Q: The target is isopentenyl-diphosphate Delta-isomerase from Actinomycetes: MTLLQEHSDDSQAEQEVVVLCNPDGAPRGTALKAEVHTTQTPLHRAFSCYIFDEDAHLLLTRRAVGKKTWPGVWTNSVCGHPSPGESDEEAIYRRLAEELGASANAHPHPVLPFFSYEAVDASGIMEREFCPVYRLDIQRQQLGLDPNPDEVAQILWVPFDKVVRTATFIPELLSPWMVEQLSQWPDTV

The starting nanobody, numbered sequentially like the target: QVQLQESGGGLVQAGGSLTLSCAVSGLTSGINSTGWFRQAPGKEREFVAAIIRLIDFTYYTDSVKGRFTISRDNAKNTVFLQMNSLKPEDTAVYYCAAGRPIVIDLLIRPSGYAYWGQGTQVTVSS

Modelled complex:
Amino acid sequence: MTLLQEHSDDSQAEQEVVVLCNPDGAPRGTALKAEVHTTQTPLHRAFSCYIFDEDAHLLLTRRAVGKKTWPGVWTNSVCGHPSPGESDEEAIYRRLAEELGASANAHPHPVLPFFSYEAVDASGIMEREFCPVYRLDIQRQQLGLDPNPDEVAQILWVPFDKVVRTATFIPELLSPWMVEQLSQWPDTV
Amino acid sequence: QVQLQESGGGLVQAGGSLTLSCAVSGLTSGINSTGWFRQAPGKEREFVAAIIRLIDFTYYTDSVKGRFTISRDNAKNTVFLQMNSLKPEDTAVYYCAAGRPIVIDLLIRPSGYAYWGQGTQVTVSS
């Protein structure tokens, strides 16, 4: 006679998953988010979102110092990983609320729908993402910012041309994916 | 694919002027930088000037600053290099290049650019 013990709760906090993908972004499986970022990170889906106000000021965020990758680094407004079955737009609104305590009535518009990158942070952790880039145009007064200190250490509204100049002269002040995204930024968006 | 065509080279006396043109054609989405490089016989290709479309920013190597002006006609996807007060040491083949880089360290390097023209000769006689 053998008695088996079942563990019913071992997966809650560690069960968040990311969507693995092909180079064209098509889903090909999942991986645990807690395990995915290594020195040989598999390609997975993400997004970047740039929030502009009525004066073409971009909301910059500084990543919280407790973040696993690029802690304390200035970057675009909202980044994240869609869950399985979640659209990029749904993920953008979810992360806007989670990171910035904010909501928006506007719809995000694609800027770089096929952007992908890989980079290694100062700790040696690799990021490899198929990372469509969006912009969200809002009225600043309607956004309602309440940044989550576990995600965002600081925020700053900066004229977009000044941000591009920062990337031009001192790219090290910004995340590497932001610098590369700005390098590909289209004329009409 | 992107194609670049330089024009406007030639022979000119020292102190004279030339205008180089670079017509950019093809799928130009995502091209944010256009640069001019030059190569004298026996020397490596060197940076001359660049323009970043997104912010209309210009950058020059020190030896041409104040004498050369890079500019852009957005409607025609054409970039110009106005070269004034030409010196014999400006004699070179001038190449137009296009790519994505907005970072200064990449703007000044040939490796920062994906697309290149065939070059146009500029000869400055003393």

A: Every structure and every effect on binding described here is computed, not measured.

Q: The first design combines N32G in the nanobody's CDR1 with L54I in CDR2. N32 hydrogen-bonds to the backbone of target S183 and W185, and L54 rests against target F160, V164 and W185. What happens?

A: Predicted affinity is higher, and both mutations are kept. G32 forms a backbone hydrogen bond with target S183, and I54 retains leucine's hydrophobic partners. Binder R72 and R100 gain salt bridges to target D187 and E180, while binder I55 loses target R165. The loops may settle more snugly, though this pair cannot show which mutation is responsible.

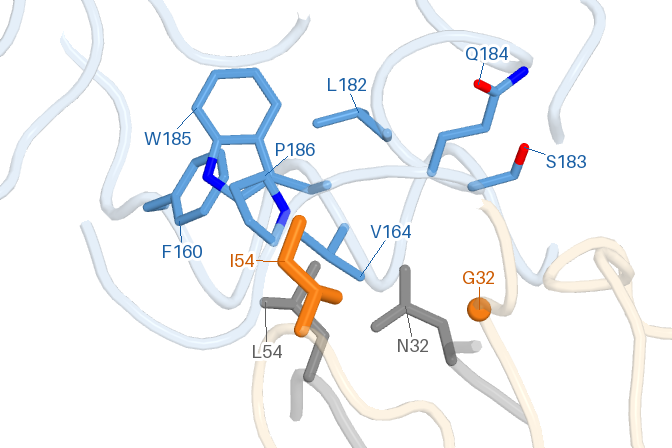
L54I and N32G near target F160, V164, S183 and W185, with old side chains gray, new ones orange and target residues blue. In every panel, a dashed line is a polar contact in that particular model; the text follows the consensus of the predictions, so the two can differ.

Q: What about G32L, replacing the glycine that bonds to target S183?

A: It is a much poorer predicted binder than the best design so far, with no reliable pose. Leucine's shape may fit badly here.

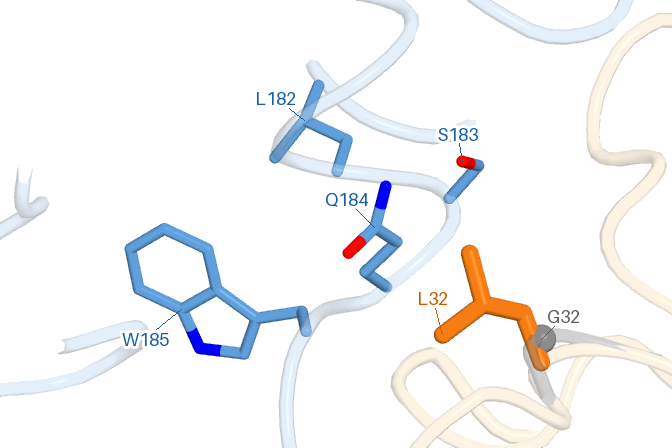
G32L laid onto the earlier pose, beside target L182 to W185.

Q: Next come G30N in CDR1 and I102M in CDR3. G30 grazes target S183 and Q184; I102 contacts target L182 and S183, and its backbone bonds to T168.

A: Predicted affinity falls sharply. N30 finds no stable partner, and M102 keeps isoleucine's contacts, so the contacts leave the size of the loss unexplained.

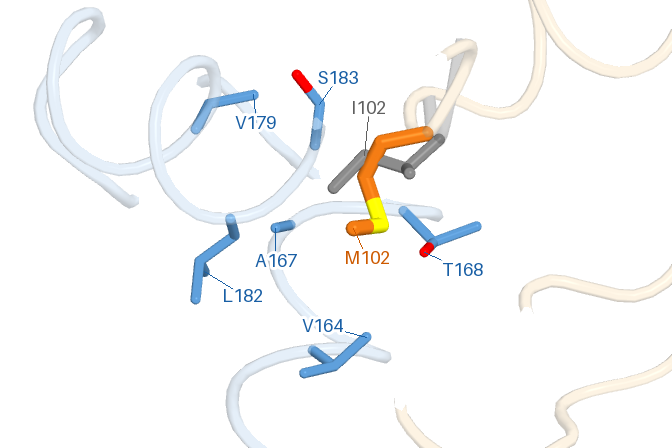
I102M beside target T168, L182 and S183.

Q: In CDR3, I104 lies against target T168 and F169 and shares a backbone hydrogen bond with T168. How does I104T fare?

A: It is expected to reduce affinity greatly, and its placement is uncertain. Threonine is branched like isoleucine but smaller and polar, probably a poor match for the aromatic ring of F169.

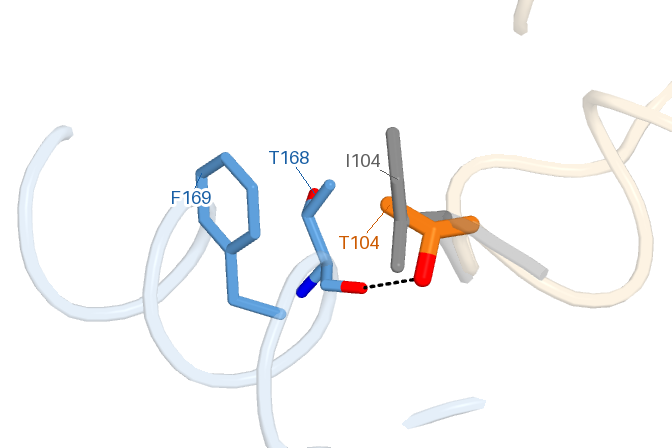
I104T beside target T168 and F169.

Q: And F57Y with I102M? F57, in CDR2, touches target R165 and F169, while I102 engages target T168, L182 and S183.

A: This is a far poorer predicted binder, without a dependable pose. Both designs containing M102 lose heavily, which casts suspicion on methionine, but neither isolates it.

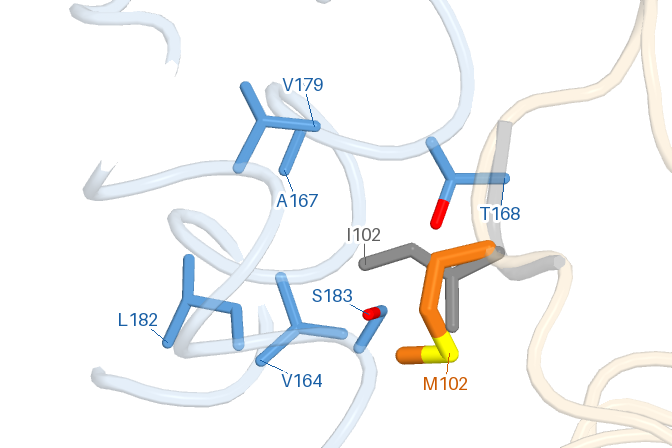
I102M with target V164, T168, L182 and S183.

Q: T28I in CDR1 and P101S in CDR3 replace residues with no consistent target contact. What do they do?

A: Together they are expected to enhance affinity, and both carry forward. I28 still has no steady partner, and S101 only brushes target S183. However, binder R53 now bonds to the backbone of target W185, the backbone of binder D56 bonds to target R165, and binder F57 reaches target T168, although the R100 salt bridge disappears. The benefit seems indirect, perhaps through altered loop shape.

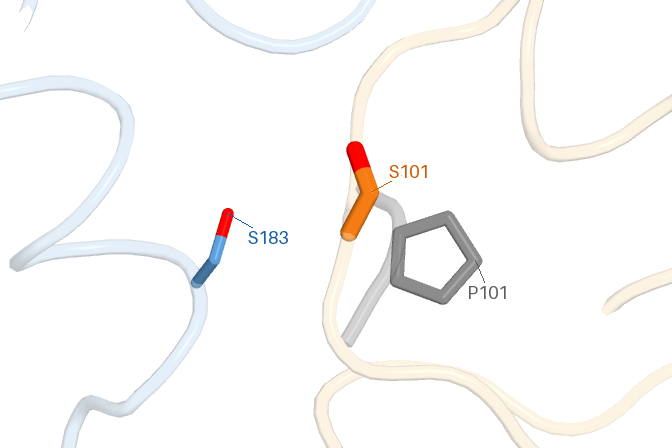
P101S beside target S183.

Q: What about G32I with R100K in CDR3? Both original residues now only skim target S183.

A: Predicted affinity is essentially unchanged, so neither is adopted. I32 settles against S183, and K100 remains peripheral. Position 32 can evidently hold a large side chain in this setting, so size alone probably does not explain the leucine result.

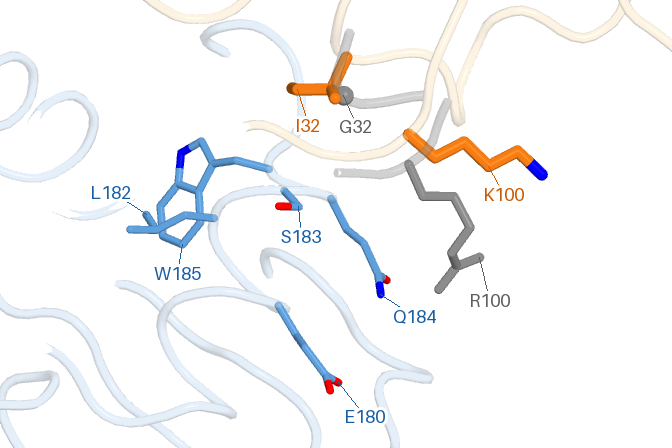
G32I and R100K near target E180, S183 and Q184.

Q: Next are S29N in CDR1 and I54A. S29 has no regular partner, while I54 contacts target F160, V164 and W185.

A: Predicted affinity stays about level, and the best design so far stands. N29 has no steady contact, and A54 keeps only W185. The new contacts of binder R53, D56 and F57 vanish, but binder I55 reaches target F160, possibly compensating for the smaller side chain.

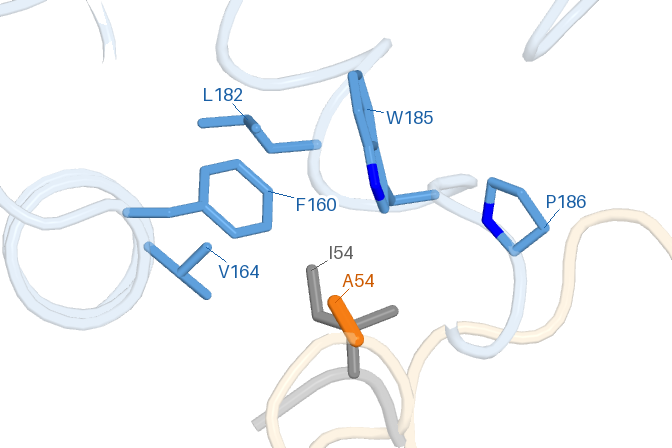
I54A beside target F160, V164 and W185.

Q: And I54L alone, restoring the starting residue against that same patch?

A: Predicted affinity is lower. Leucine touches the same three target residues, so the difference may lie in how closely isoleucine's branch fits. This suggests L54I contributed to the first gain.

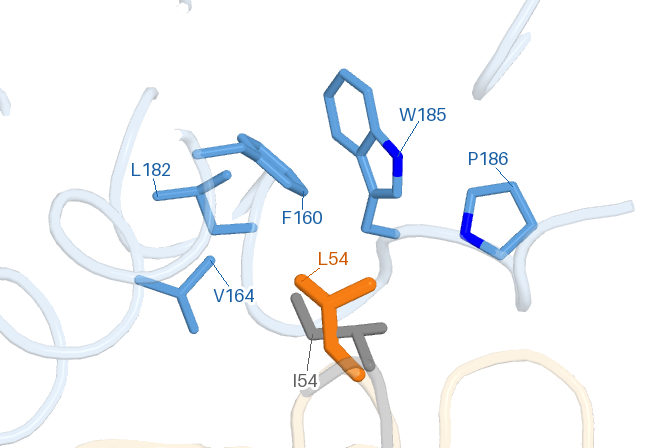
I54L beside target F160, V164 and W185.

Q: How about S101N with I102V? S101 brushes target S183; I102 contacts target L182 and S183, with backbone bonds to T168 and S183.

A: The pair is expected to reduce affinity greatly. N101 stays marginal, while V102 loses L182 and the bond to S183. Binder D56 also loses target R165, and binder F57 loses target T168. Valine may be too short to reach L182, though asparagine could share the blame.

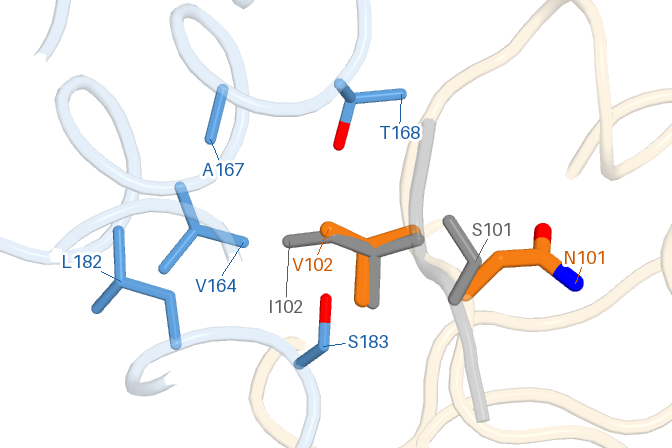
I102V and S101N near target T168, L182 and S183.

Q: What does R100K do by itself, given arginine's faint contact with target S183?

A: It leaves predicted affinity about the same and is not kept. Lysine touches S183 just as lightly, so either positive side chain appears to serve.

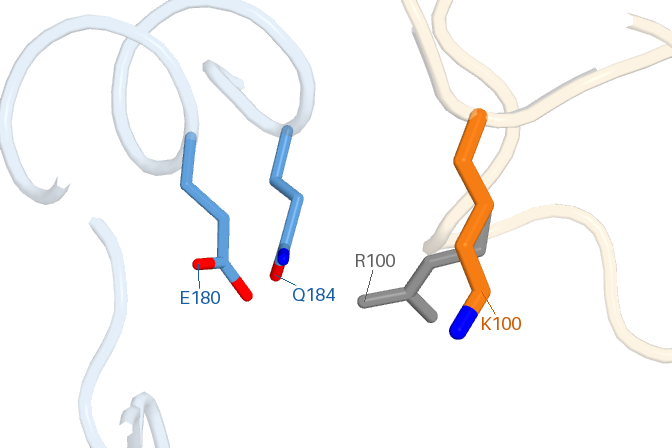
R100K near target E180 and Q184.

Q: In CDR2, I55 sits against D161, V164 and R165 on a target helix. What follows from I55L?

A: It is a better predicted binder and becomes the best design so far. L55 trades R165 for F160, plausibly because branching farther from the backbone brings it against that ring. Binder F57 gains target D161 and V164, and binder R53 bonds to the backbone of target Q184. Lost are the R53 salt bridge to target D187, the D56 bond to target R165 and binder I52's contact with target T168.

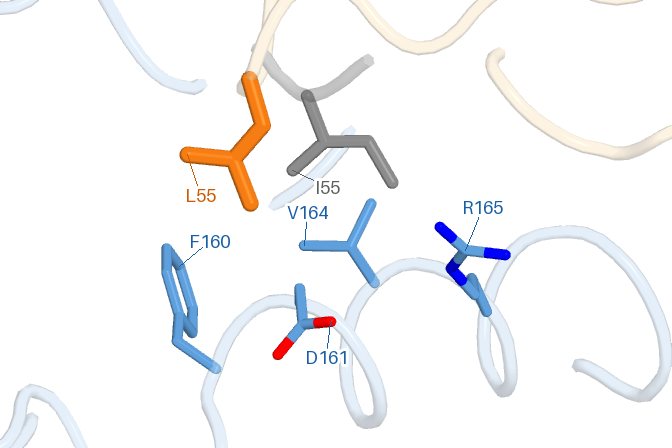
I55L beside target F160, D161, V164 and R165.

Q: Then R53K with L55V? R53 bonds to the backbone of target Q184 and W185 and touches D187; L55 covers target F160, D161 and V164.

A: Predicted affinity is much lower. K53 keeps D187 but neither hydrogen bond, and V55 loses F160. Binder F57 shifts from target D161 and V164 to F169, and binder Y59 leaves target T168. Lysine lacks arginine's broad hydrogen-bonding group and valine lacks leucine's reach, so either could matter.

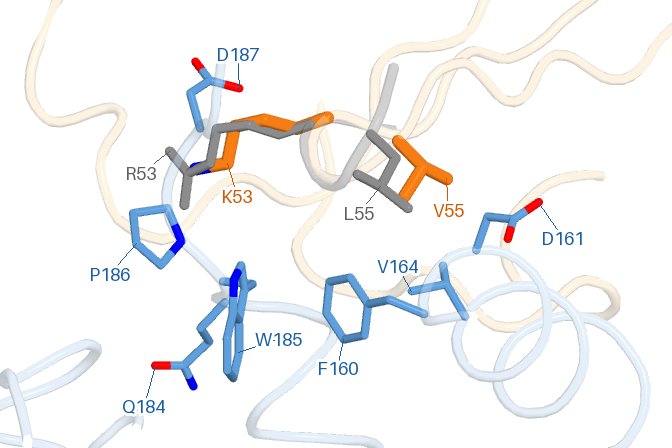
L55V and R53K near target F160, V164, Q184, W185 and D187.

Q: What if L55D replaces the leucine facing target F160, D161 and V164?

A: It is a far poorer predicted binder, with no trustworthy pose. Aspartate would put a negative charge against hydrophobic residues and beside the acidic D161, a likely double penalty.

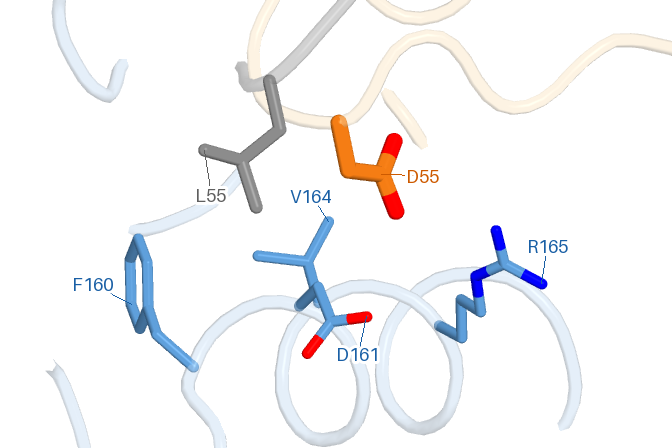
L55D beside target F160, D161 and V164.

Q: And I104P, where isoleucine contacts target T168 and F169 and bonds to the T168 backbone?

A: Predicted affinity drops steeply, and the pose is unresolved. Proline has no backbone NH to donate and restricts the loop, which could disrupt both the bond and the packing.

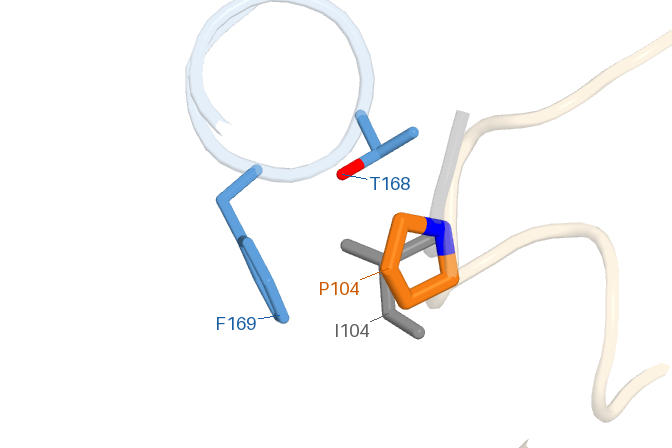
I104P beside target T168 and F169.

Q: What about F57Y with I104V? F57 now rests on target D161, V164 and R165, and I104 on target T168 and F169.

A: They are expected to reduce affinity. Y57 keeps its neighbours and adds a hydrogen bond to the backbone of D161, and V104 preserves isoleucine's contacts, but binder I102 loses its bond to target S183. Valine may fill the space less well, though the two effects cannot be separated.

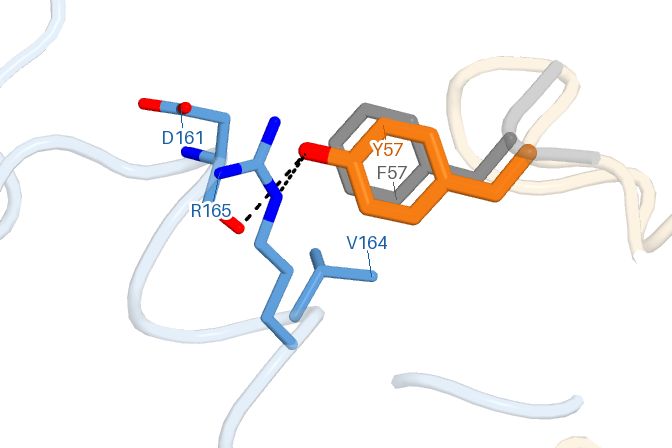
F57Y beside target D161, V164 and R165.

Q: And I54M with I102T? I54 contacts target F160, V164, L182 and W185; I102 touches target L182 and S183 and bonds to T168 and S183.

A: Predicted affinity is far lower, and no convincing pose emerges. Both isoleucines border L182, and a flexible methionine or a polar threonine could disturb that shared hydrophobic surface.

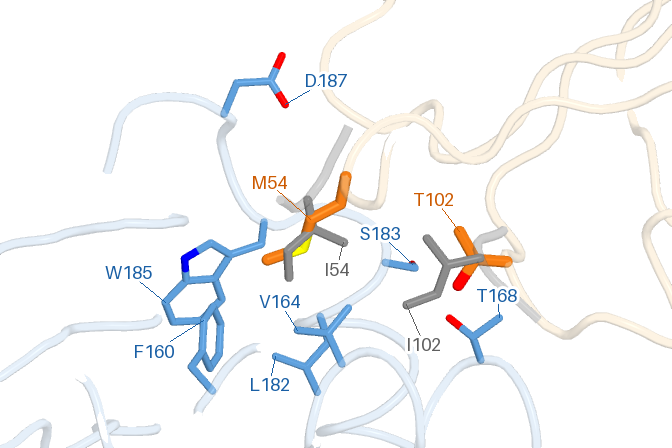
I54M and I102T near target F160, V164, L182 and W185.

Q: Which design is best overall?

A: The one carrying T28I, N32G, L54I, I55L and P101S. It is a much better predicted binder than the start, with a confidently modelled interface: QVQLQESGGGLVQAGGSLTLSCAVSGLISGIGSTGWFRQAPGKEREFVAAIIRILDFTYYTDSVKGRFTISRDNAKNTVFLQMNSLKPEDTAVYYCAAGRSIVIDLLIRPSGYAYWGQGTQVTVSS

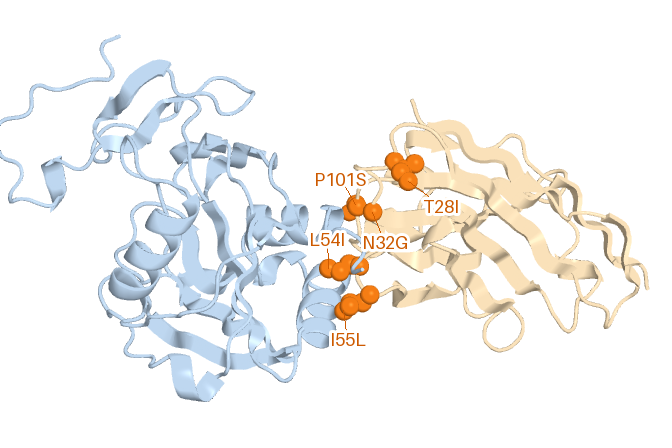
The final complex, with the target pale blue, the binder pale orange and side chains that differ from the start as orange spheres.

Q: What does this target want from a binder?

A: The predictions favor hydrophobic side chains of particular shapes. In CDR2, I54 and L55 cover the target patch of F160, V164, L182 and W185, with F57 alongside. Isoleucine beats leucine at 54, and the reverse holds at 55. In CDR3, I102 and I104 meet target L182 and F169 while their backbones bond to T168, and V103 rests on target P171.

At the edge, the predictions favor binder R53 bonding to the target's Q184–W185 backbone, with framework R72 pairing with target D187. Binder position 100, near target E180, accepts arginine or lysine.

They disfavor leucine at binder position 32, aspartate at 55, and threonine or proline at 104. Every design replacing I102 or F57 also has lower predicted affinity, though each includes a second mutation.